Q: A lone tryptophan stands out at a mostly helical site on the target, a DUF2019 domain-containing protein from Pseudomonadota. The binder is a nanobody, numbered sequentially rather than by an antibody scheme.

Target: MKFNNVAQAIQYFEKYSDIHGKATLEGNYKLANSSYKKIVSAKNYLLSMDEIDSLEVLLHSKSNSVINWAASYLLFSKNFSEISQEKLAEIANTSDIFGLAAETILSEWKLGNLSLEN

Starting binder: QVQLQESGGGLVQPGGSLRLSCAASGFIDDRYAMYWVRQAPEKGLEWVSTINIYREKKYYKDSVKGRFTVSRDNAKNTLYLQMNSLKPEDAAQYYCARARVTGSGPFKIDYRGQGTQVTVSS

Folding the sequences together gives this model.
């Protein structure tokens, strides 16, 4: 995907983060992995524009998958790292696959195992 | 590169039990989550169970809770699915898959094996 601006990249990120979550619940691994690549492409655009912090708006999504995705990158933000940890901790208390993902992201981040490259 | 090999499928009567195995090669750490998915004829893929990288958290589709148990032996690099009280609706090709947290974001599903057939006939 070629992005024309930051707002377009954020909308694309949000859309495919939500689709990725639904596809994961359904075992639709082809759609999940296709969506993964699209999310990463939007993230890479945002990084190239020095606009990763613009993902902050997505921490207020109704979709736990969208929050997990946005927070996982915002953990590296000086401005939004603490709130991203709080959002992930809240989701980690759910007894579903999104809680598992949130718990894993936090655990890996605390161990120093995450990076912005993917 | 990772290869997954499922085994343990077969024919059982309703109420019977089977234990599926998924042998994996190329795992280098416990950063992976492992999945069981299944596909019945003329149906899409359906998630069955997930176990996280530390074997502390196990997740199941509601229709299999209490009947299926997922487990992982990291020393043997093997994932298991114990299936008890099997029903005709459990008949499917069963696949294992893995996913990892890589750099960022939720899980990327890396690989799926060839599958093993479970048949339940009355």
């Amino acid at each position: 995907m070629k992005f024309n601006n930051v707002a377009q990249a954020i909308q694309y990120f949000e859309k495919y983060s939500d689709i990725h979550g639904k596809a994961t619940l359904e075992g639709n691994y082809k759609l999940a992995n296709s969506s993964y690549k699209k999310i990463v492409s939007a993230k890479n655009y945002l990084l190239s524009m020095d606009e990763i912090d613009s993902l902050e708006v997505l921490l207020h999504s109704k979709s736990n998958s969208v929050i997990n995705w946005a927070a996982s990158y915002l953990l590296f933000s000086k401005n939004f790292s603490e709130i991203s940890q709080e959002k992930l901790a809240e989701i980690a208390n759910t007894s579903d696959i999104f809680g598992l993902a949130a718990e894993t992201i936090l655990s890996e981040w605390k161990l120093g195992n995450l990076s912005l490259e993917n | 590169q990772v290869q997954l090999q499922e085994s343990g499928g077969g024919l059982v009567q309703p109420g019977g039990s089977l234990r599926l195995s998924c042998a994996a090669s190329g795992f280098i750490d416990d950063r992976y989550a492992m999945y069981w998915v299944r596909q019945a004829p003329e149906k899409g893929l359906e998630w069955v169970s997930t176990i996280n990288i530390y074997r502390e958290k196990k997740y199941y589709k509601d229709s299999v809770k209490g009947r299926f148990t997922v487990s992982r032996d990291n020393a043997k690099n093997t994932l298991y699915l114990q299936m008890n009280s099997l029903k005709p609706e459990d008949a499917a090709q069963y696949y294992c898959a893995r996913a990892r947290v890589t750099g960022s974001g939720p899980f990327k599903i890396d690989y799926r094996g060839q599958g093993t057939q479970v048949t339940v006939s009355s």

Where do we begin?

A: With a design that has no reliable predicted pose. Every binding outcome here is computed from predicted structures, and nothing is measured. Each variant is built on and compared with the best design so far, the template.

Q: Tell me whether Arg31Leu/Tyr59Met, in CDR1 and CDR2, affects binding. Neither original residue has a contact we can trust.

A: It doesn't appear to. Predicted binding is about the same, and the pose stays too uncertain to explain why. The start remains the template.

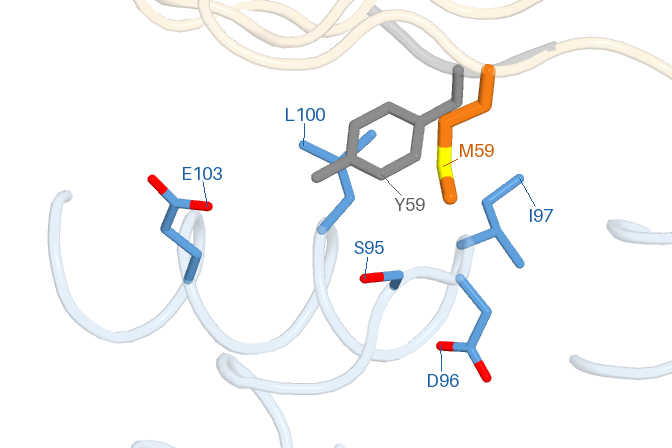
Tyr59Met near target Asp96, Leu100 and Glu103, with the old side chain gray, the new one orange and target residues blue. Here and below, any dashes link polar atoms that lie close in one sampled model; the text counts only contacts that most of the models share.

Q: What's the verdict on Ile109Pro, in CDR3, where the isoleucine also has no dependable partners?

A: Favourable: predicted binding improves, and this becomes the template. Pro109 rests against target Thr24, Tyr29 and Ala32, and its backbone hydrogen-bonds to target Asn33. Proline restricts the backbone, so it may hold the loop in a shape that fits this patch.

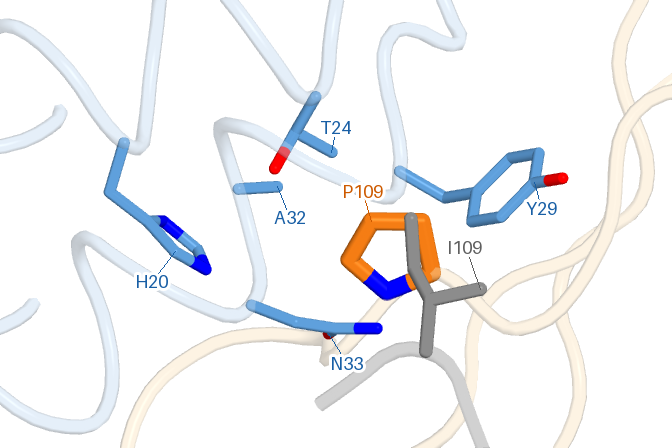
Ile109Pro beside target Thr24, Tyr29, Ala32 and Asn33.

Q: What's Pro109Asn likely to do, replacing the ring that meets target Thr24, Tyr29 and Ala32?

A: Likely diminish binding, by the prediction, so proline stays. The pose becomes uncertain again. Asparagine is polar and more flexible, and since isoleucine also falls short, the ring's shape probably matters beyond simple hydrophobicity.

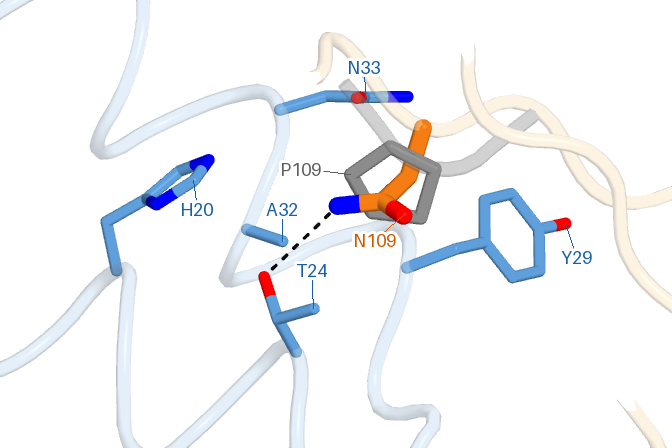
Pro109Asn with target Thr24, Tyr29, Ala32 and Asn33.

Q: Gly105 in CDR3 only grazes target Trp69, Ser72 and Ile105. With Gly105Met, is binding tightened or loosened?

A: Loosened, by the look of the model, and glycine is kept. The variant has no convincing placement. The loop may need glycine's small size or its backbone freedom.

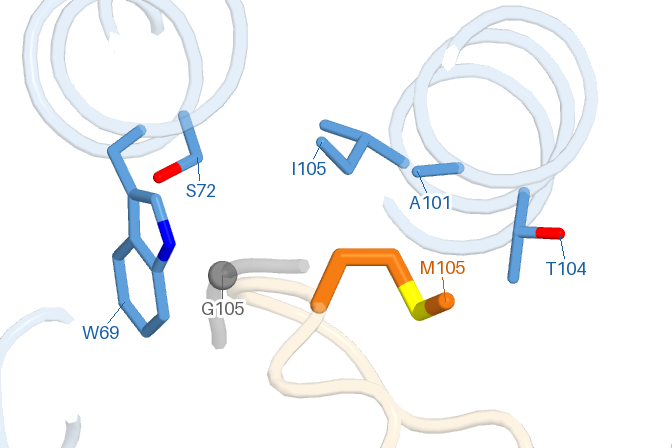
Gly105Met near target Trp69, Ser72 and Ile105.

Q: Arg55 in CDR2 makes a salt bridge with target Glu103 and a hydrogen bond to Ser107. Phe107 in CDR3 lies against target Leu100, Ala101 and Thr104, its backbone bonding to His20. What happens to affinity with Arg55Leu/Phe107Arg?

A: Predicted affinity falls sharply, so the template stands. No reliable pose remains. Losing a charge pair and putting a charge on a largely nonpolar patch could each hurt, and this variant cannot separate them.

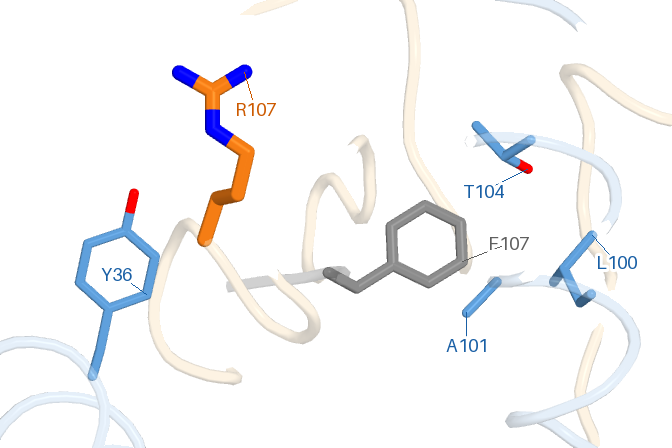
Phe107Arg, laid onto the earlier design's pose, with target Leu100, Ala101 and Thr104.

Q: Asn52 in CDR2 contacts target Leu100, while Gly103 in CDR3 brushes target Leu114 and Ser115. Is Asn52Trp/Gly103Ala worse at binding than the template?

A: No, it is predicted to be about equivalent, and it isn't carried forward. Trp52 meets target Thr24 and Ile97, and Ala103 meets target Ile105. The new nonpolar contacts may merely offset those given up.

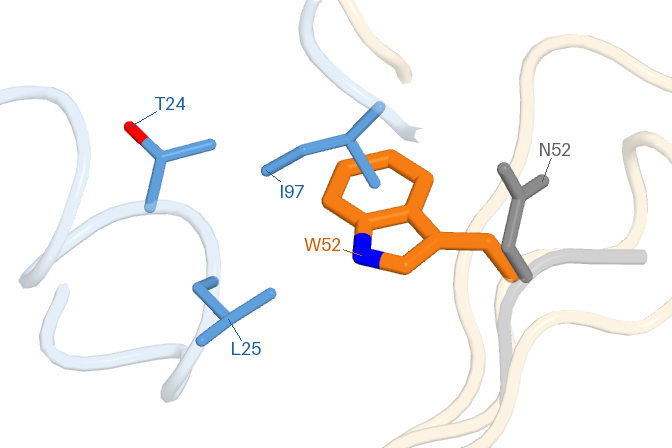
Asn52Trp, with the old binder laid onto the new pose, near target Thr24, Leu25 and Ile97.

Q: Tell me whether Phe107His affects binding, with a different ring facing target Leu100, Ala101 and Thr104.

A: It seems to: predicted binding weakens, and phenylalanine stays. The model can no longer place the binder with confidence. Histidine is aromatic but more polar, which suggests that this patch prefers a nonpolar partner.

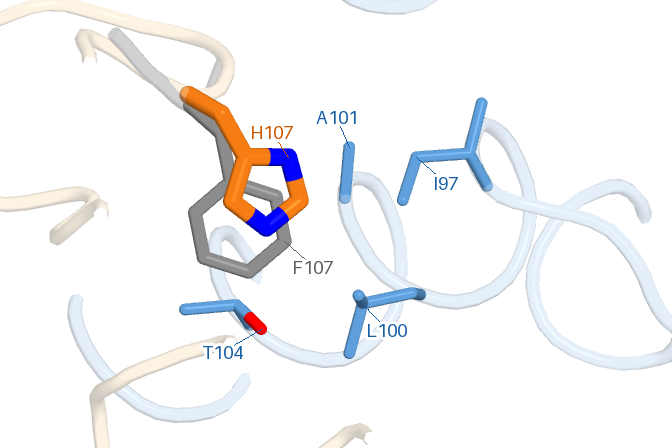
Phe107His beside target Ile97, Leu100, Ala101 and Thr104.

Q: In CDR3, Val101 touches target Thr104, and Gly103 skims target Leu114 and Ser115. What's the verdict on Val101Ile/Gly103Lys?

A: Favourable: computed binding improves, and both enter the template. Ile101 reaches target Glu108 as well as Thr104, and Lys103 makes a backbone-to-backbone hydrogen bond with target Ser115. Elsewhere, binder Ser104 and Arg112 gain hydrogen bonds to target Ser72 and Glu26 respectively, and binder Phe107 reaches target Ile97. A larger branched side chain and a better anchored loop may both help, though neither substitution can be credited alone.

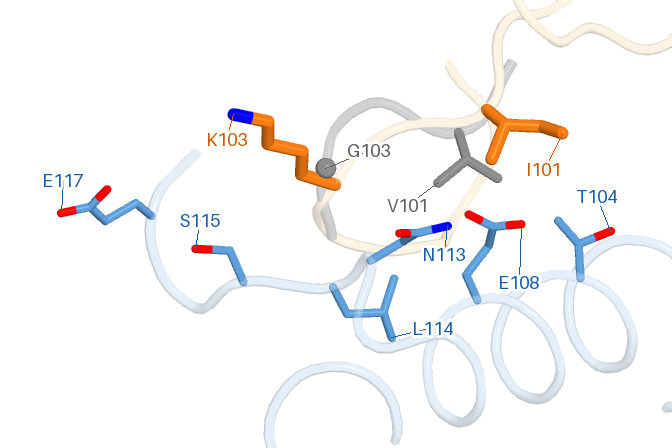
Val101Ile/Gly103Lys with target Thr104, Glu108, Leu114 and Ser115.

Q: In CDR1, Arg31 forms a salt bridge with target Glu108. Binder Tyr35 hydrogen-bonds to the backbone of target Thr24 and sits against Thr24, Gly27 and Ile97. What's Arg31Trp/Tyr35Leu likely to do?

A: Likely diminish binding greatly, the prediction says, so neither is kept. There is no trustworthy pose. Tryptophan cannot replace the charge, nor leucine the hydroxyl, and either loss could be responsible.

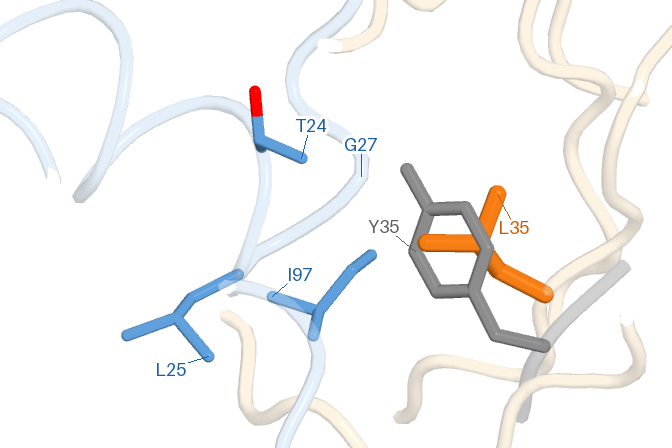
Tyr35Leu near target Thr24, Gly27 and Ile97.

Q: Tyr35Asp/Lys108Gly changes that same tyrosine and a CDR3 lysine in faint contact with target Asn33. Is binding tightened or loosened?

A: Much loosened in the model, leaving the template as it is. Again the pose is unresolved. Short, charged aspartate probably cannot fill the tyrosine's place, and glycine may slacken CDR3, but their shares are unknown.

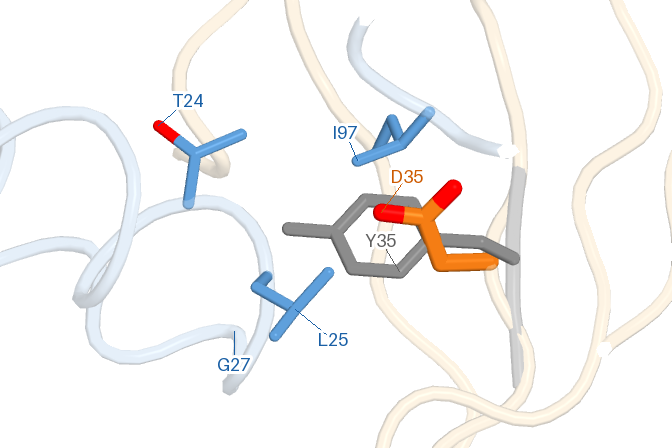
Tyr35Asp, laid onto the earlier design's pose, with target Thr24, Gly27 and Ile97.

Q: Binder Phe107 now covers target Ile97, Leu100, Ala101 and Thr104, and keeps its backbone bond to His20. What happens to affinity with Phe107Pro?

A: Predicted affinity holds about steady, and the template is unchanged. Pro107 touches only target Ala101, while binder Ser104 loses its contacts with target Ser72 and Tyr73. The contacts don't explain this tolerance. Perhaps a stiffer loop compensates, and proline, unlike histidine or arginine, keeps the position nonpolar.

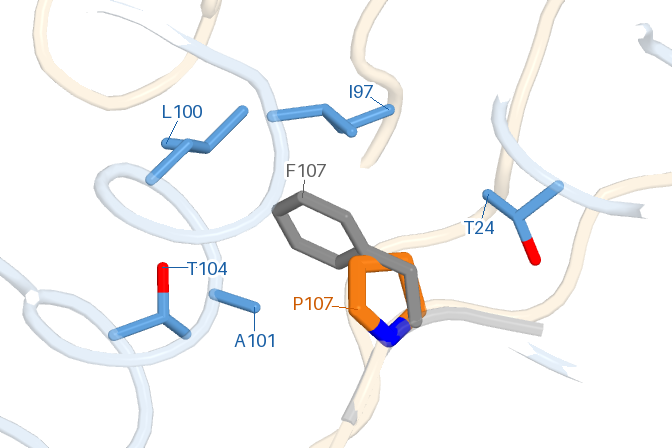
Phe107Pro beside target Ile97, Leu100, Ala101 and Thr104.

Q: Binder Gly105 now just reaches target Ile105. Is the Gly105Tyr variant worse at binding than the template?

A: Yes, it is predicted to be worse, and is set aside. The tyrosine contacts target His20, Asn68, Trp69 and Ile105, and binder Pro106 gains target Thr104. But binder Tyr35 loses its packing against target Thr24 and Gly27, and framework Trp47 its packing against target Leu25. Bulk here may lever another part of the interface away, which would fit the methionine result too.

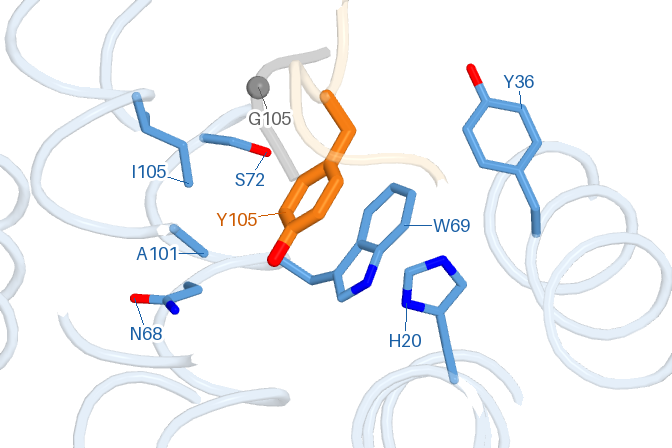
Gly105Tyr among target His20, Asn68, Trp69 and Ile105.

Q: Tell me whether Tyr35Phe/Lys108Ile affects binding. It removes the hydroxyl bonded to target Thr24 and the lysine grazing target Asn33.

A: It seems to: modelled binding weakens, so the template holds. Phe35 retains only target Ile97, while Ile108 finds target Tyr36 and Trp69. Binder Arg112 loses contacts with target Glu26 and Gly27, and binder Phe107 leaves target Ile97. The hydroxyl plausibly pins this side of the interface, although the isoleucine could also be to blame.

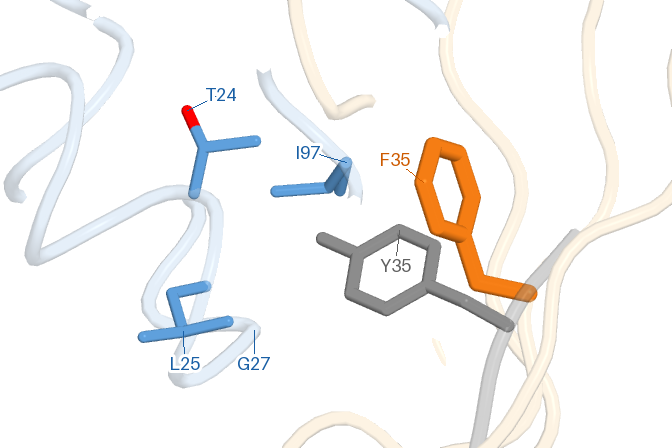
Tyr35Phe with target Thr24, Gly27 and Ile97.

Q: Ser104 in CDR3 touches target Tyr73 and hydrogen-bonds to target Asn118 and, through its backbone, Ser72. Binder Phe107 still covers the patch around target Ala101. What's the verdict on Ser104Asp/Phe107Pro?

A: Favourable: predicted binding improves, giving a new template. Asp104 lies against target Tyr36 and Tyr73 and hydrogen-bonds to both. Pro107 meets target Ala101 and Thr104, and binder Lys108 gains target Trp69. Since the proline alone is neutral, aspartate probably drives the gain, possibly with the proline's help. A carboxylate is a good acceptor for tyrosine hydroxyls.

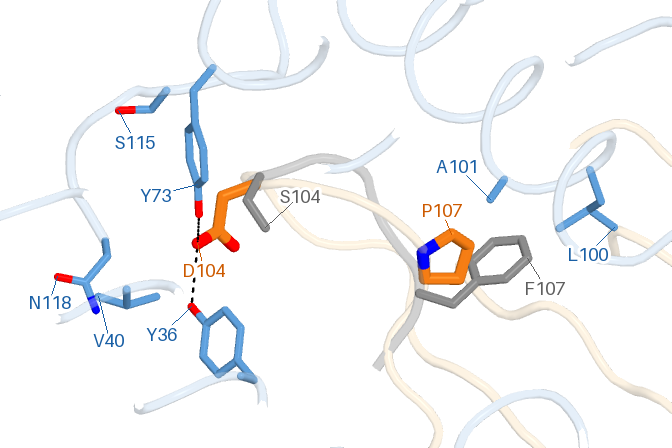
Ser104Asp/Phe107Pro near target Tyr36, Tyr73, Ala101 and Asn118.

Q: What's Lys57Arg/Asp104Asn likely to do? Lys57 in CDR2 packs and forms a salt bridge with target Glu103, and binder Asp104 holds the two target tyrosines.

A: Likely diminish binding, as computed, so both originals stay. Arg57 keeps the salt bridge but not the packing. Asn104 leaves the tyrosines for target Asn118 and the backbone of Glu117, and binder Ile101, Lys103 and Pro107 each lose a contact. This suggests that the tyrosines prefer a charged acceptor, though the arginine may contribute.

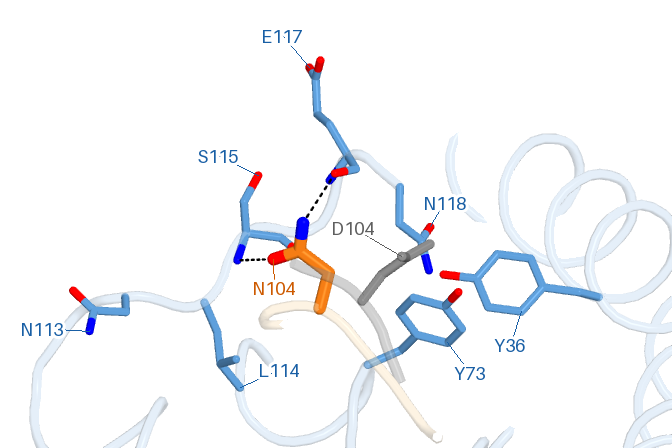
Asp104Asn with target Tyr36, Tyr73, Glu117 and Asn118.

Q: Ala33 in CDR1 scarcely reaches target Leu100. With Ala33Ile, is binding tightened or loosened?

A: Tightened, by the look of the prediction, and it joins the template. Ile33 settles against target Leu100. Binder Asn52 also gains a hydrogen bond to target Glu103, and binder Tyr59 gains contact with target Asp96. The larger hydrophobic side chain probably fills a gap that alanine leaves open.

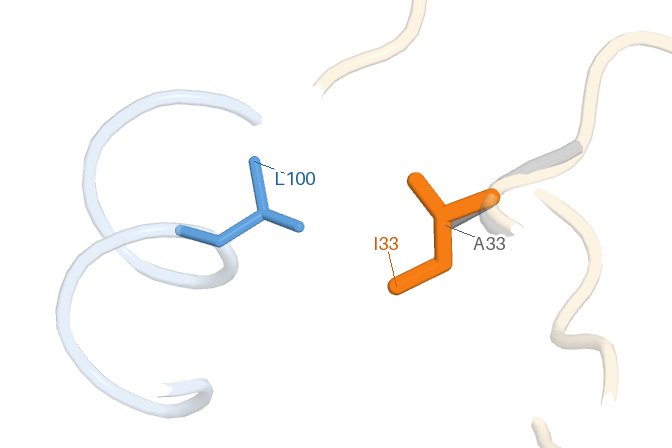
Ala33Ile beside target Leu100.

Q: Which design comes out best overall?

A: The one carrying Ala33Ile/Val101Ile/Gly103Lys/Ser104Asp/Phe107Pro/Ile109Pro. Its predicted binding is far better than the start's, and its modelled interface is confident.

Final binder: QVQLQESGGGLVQPGGSLRLSCAASGFIDDRYIMYWVRQAPEKGLEWVSTINIYREKKYYKDSVKGRFTVSRDNAKNTLYLQMNSLKPEDAAQYYCARARITKDGPPKPDYRGQGTQVTVSS

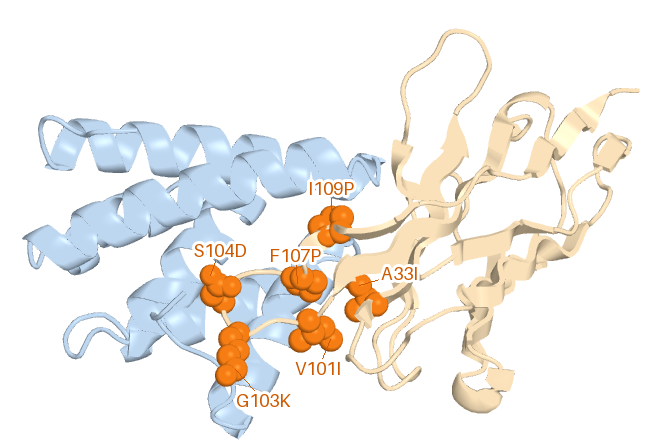
The whole final complex, with the target pale blue, the binder pale orange and side chains that differ from the start as orange spheres.

Q: So what does this target want from a binder?

A: In CDR3, the predictions favour proline at 109 against target Thr24, Tyr29 and Ala32, and aspartate at 104 for target Tyr36 and Tyr73. Binder position 107 suits a nonpolar residue over target Ala101, and Ile101 with Lys103 is favoured as a pair. Binder Pro106 and Lys108 cover the site's tryptophan, Trp69.

In CDR1, they favour isoleucine at 33 on target Leu100, and probably tyrosine at 35, hydroxyl included, though that evidence comes only from paired substitutions. Binder Arg31 and Lys57 supply positive charges for target Glu108 and Glu103 respectively, while framework Trp47 and Arg112 hold the target backbone from Leu25 to Gly27.

The predictions disfavour bulk at binder position 105, histidine and probably arginine at 107, and giving up the proline at 109. Extra contacts in one place may not pay if they cost contacts elsewhere.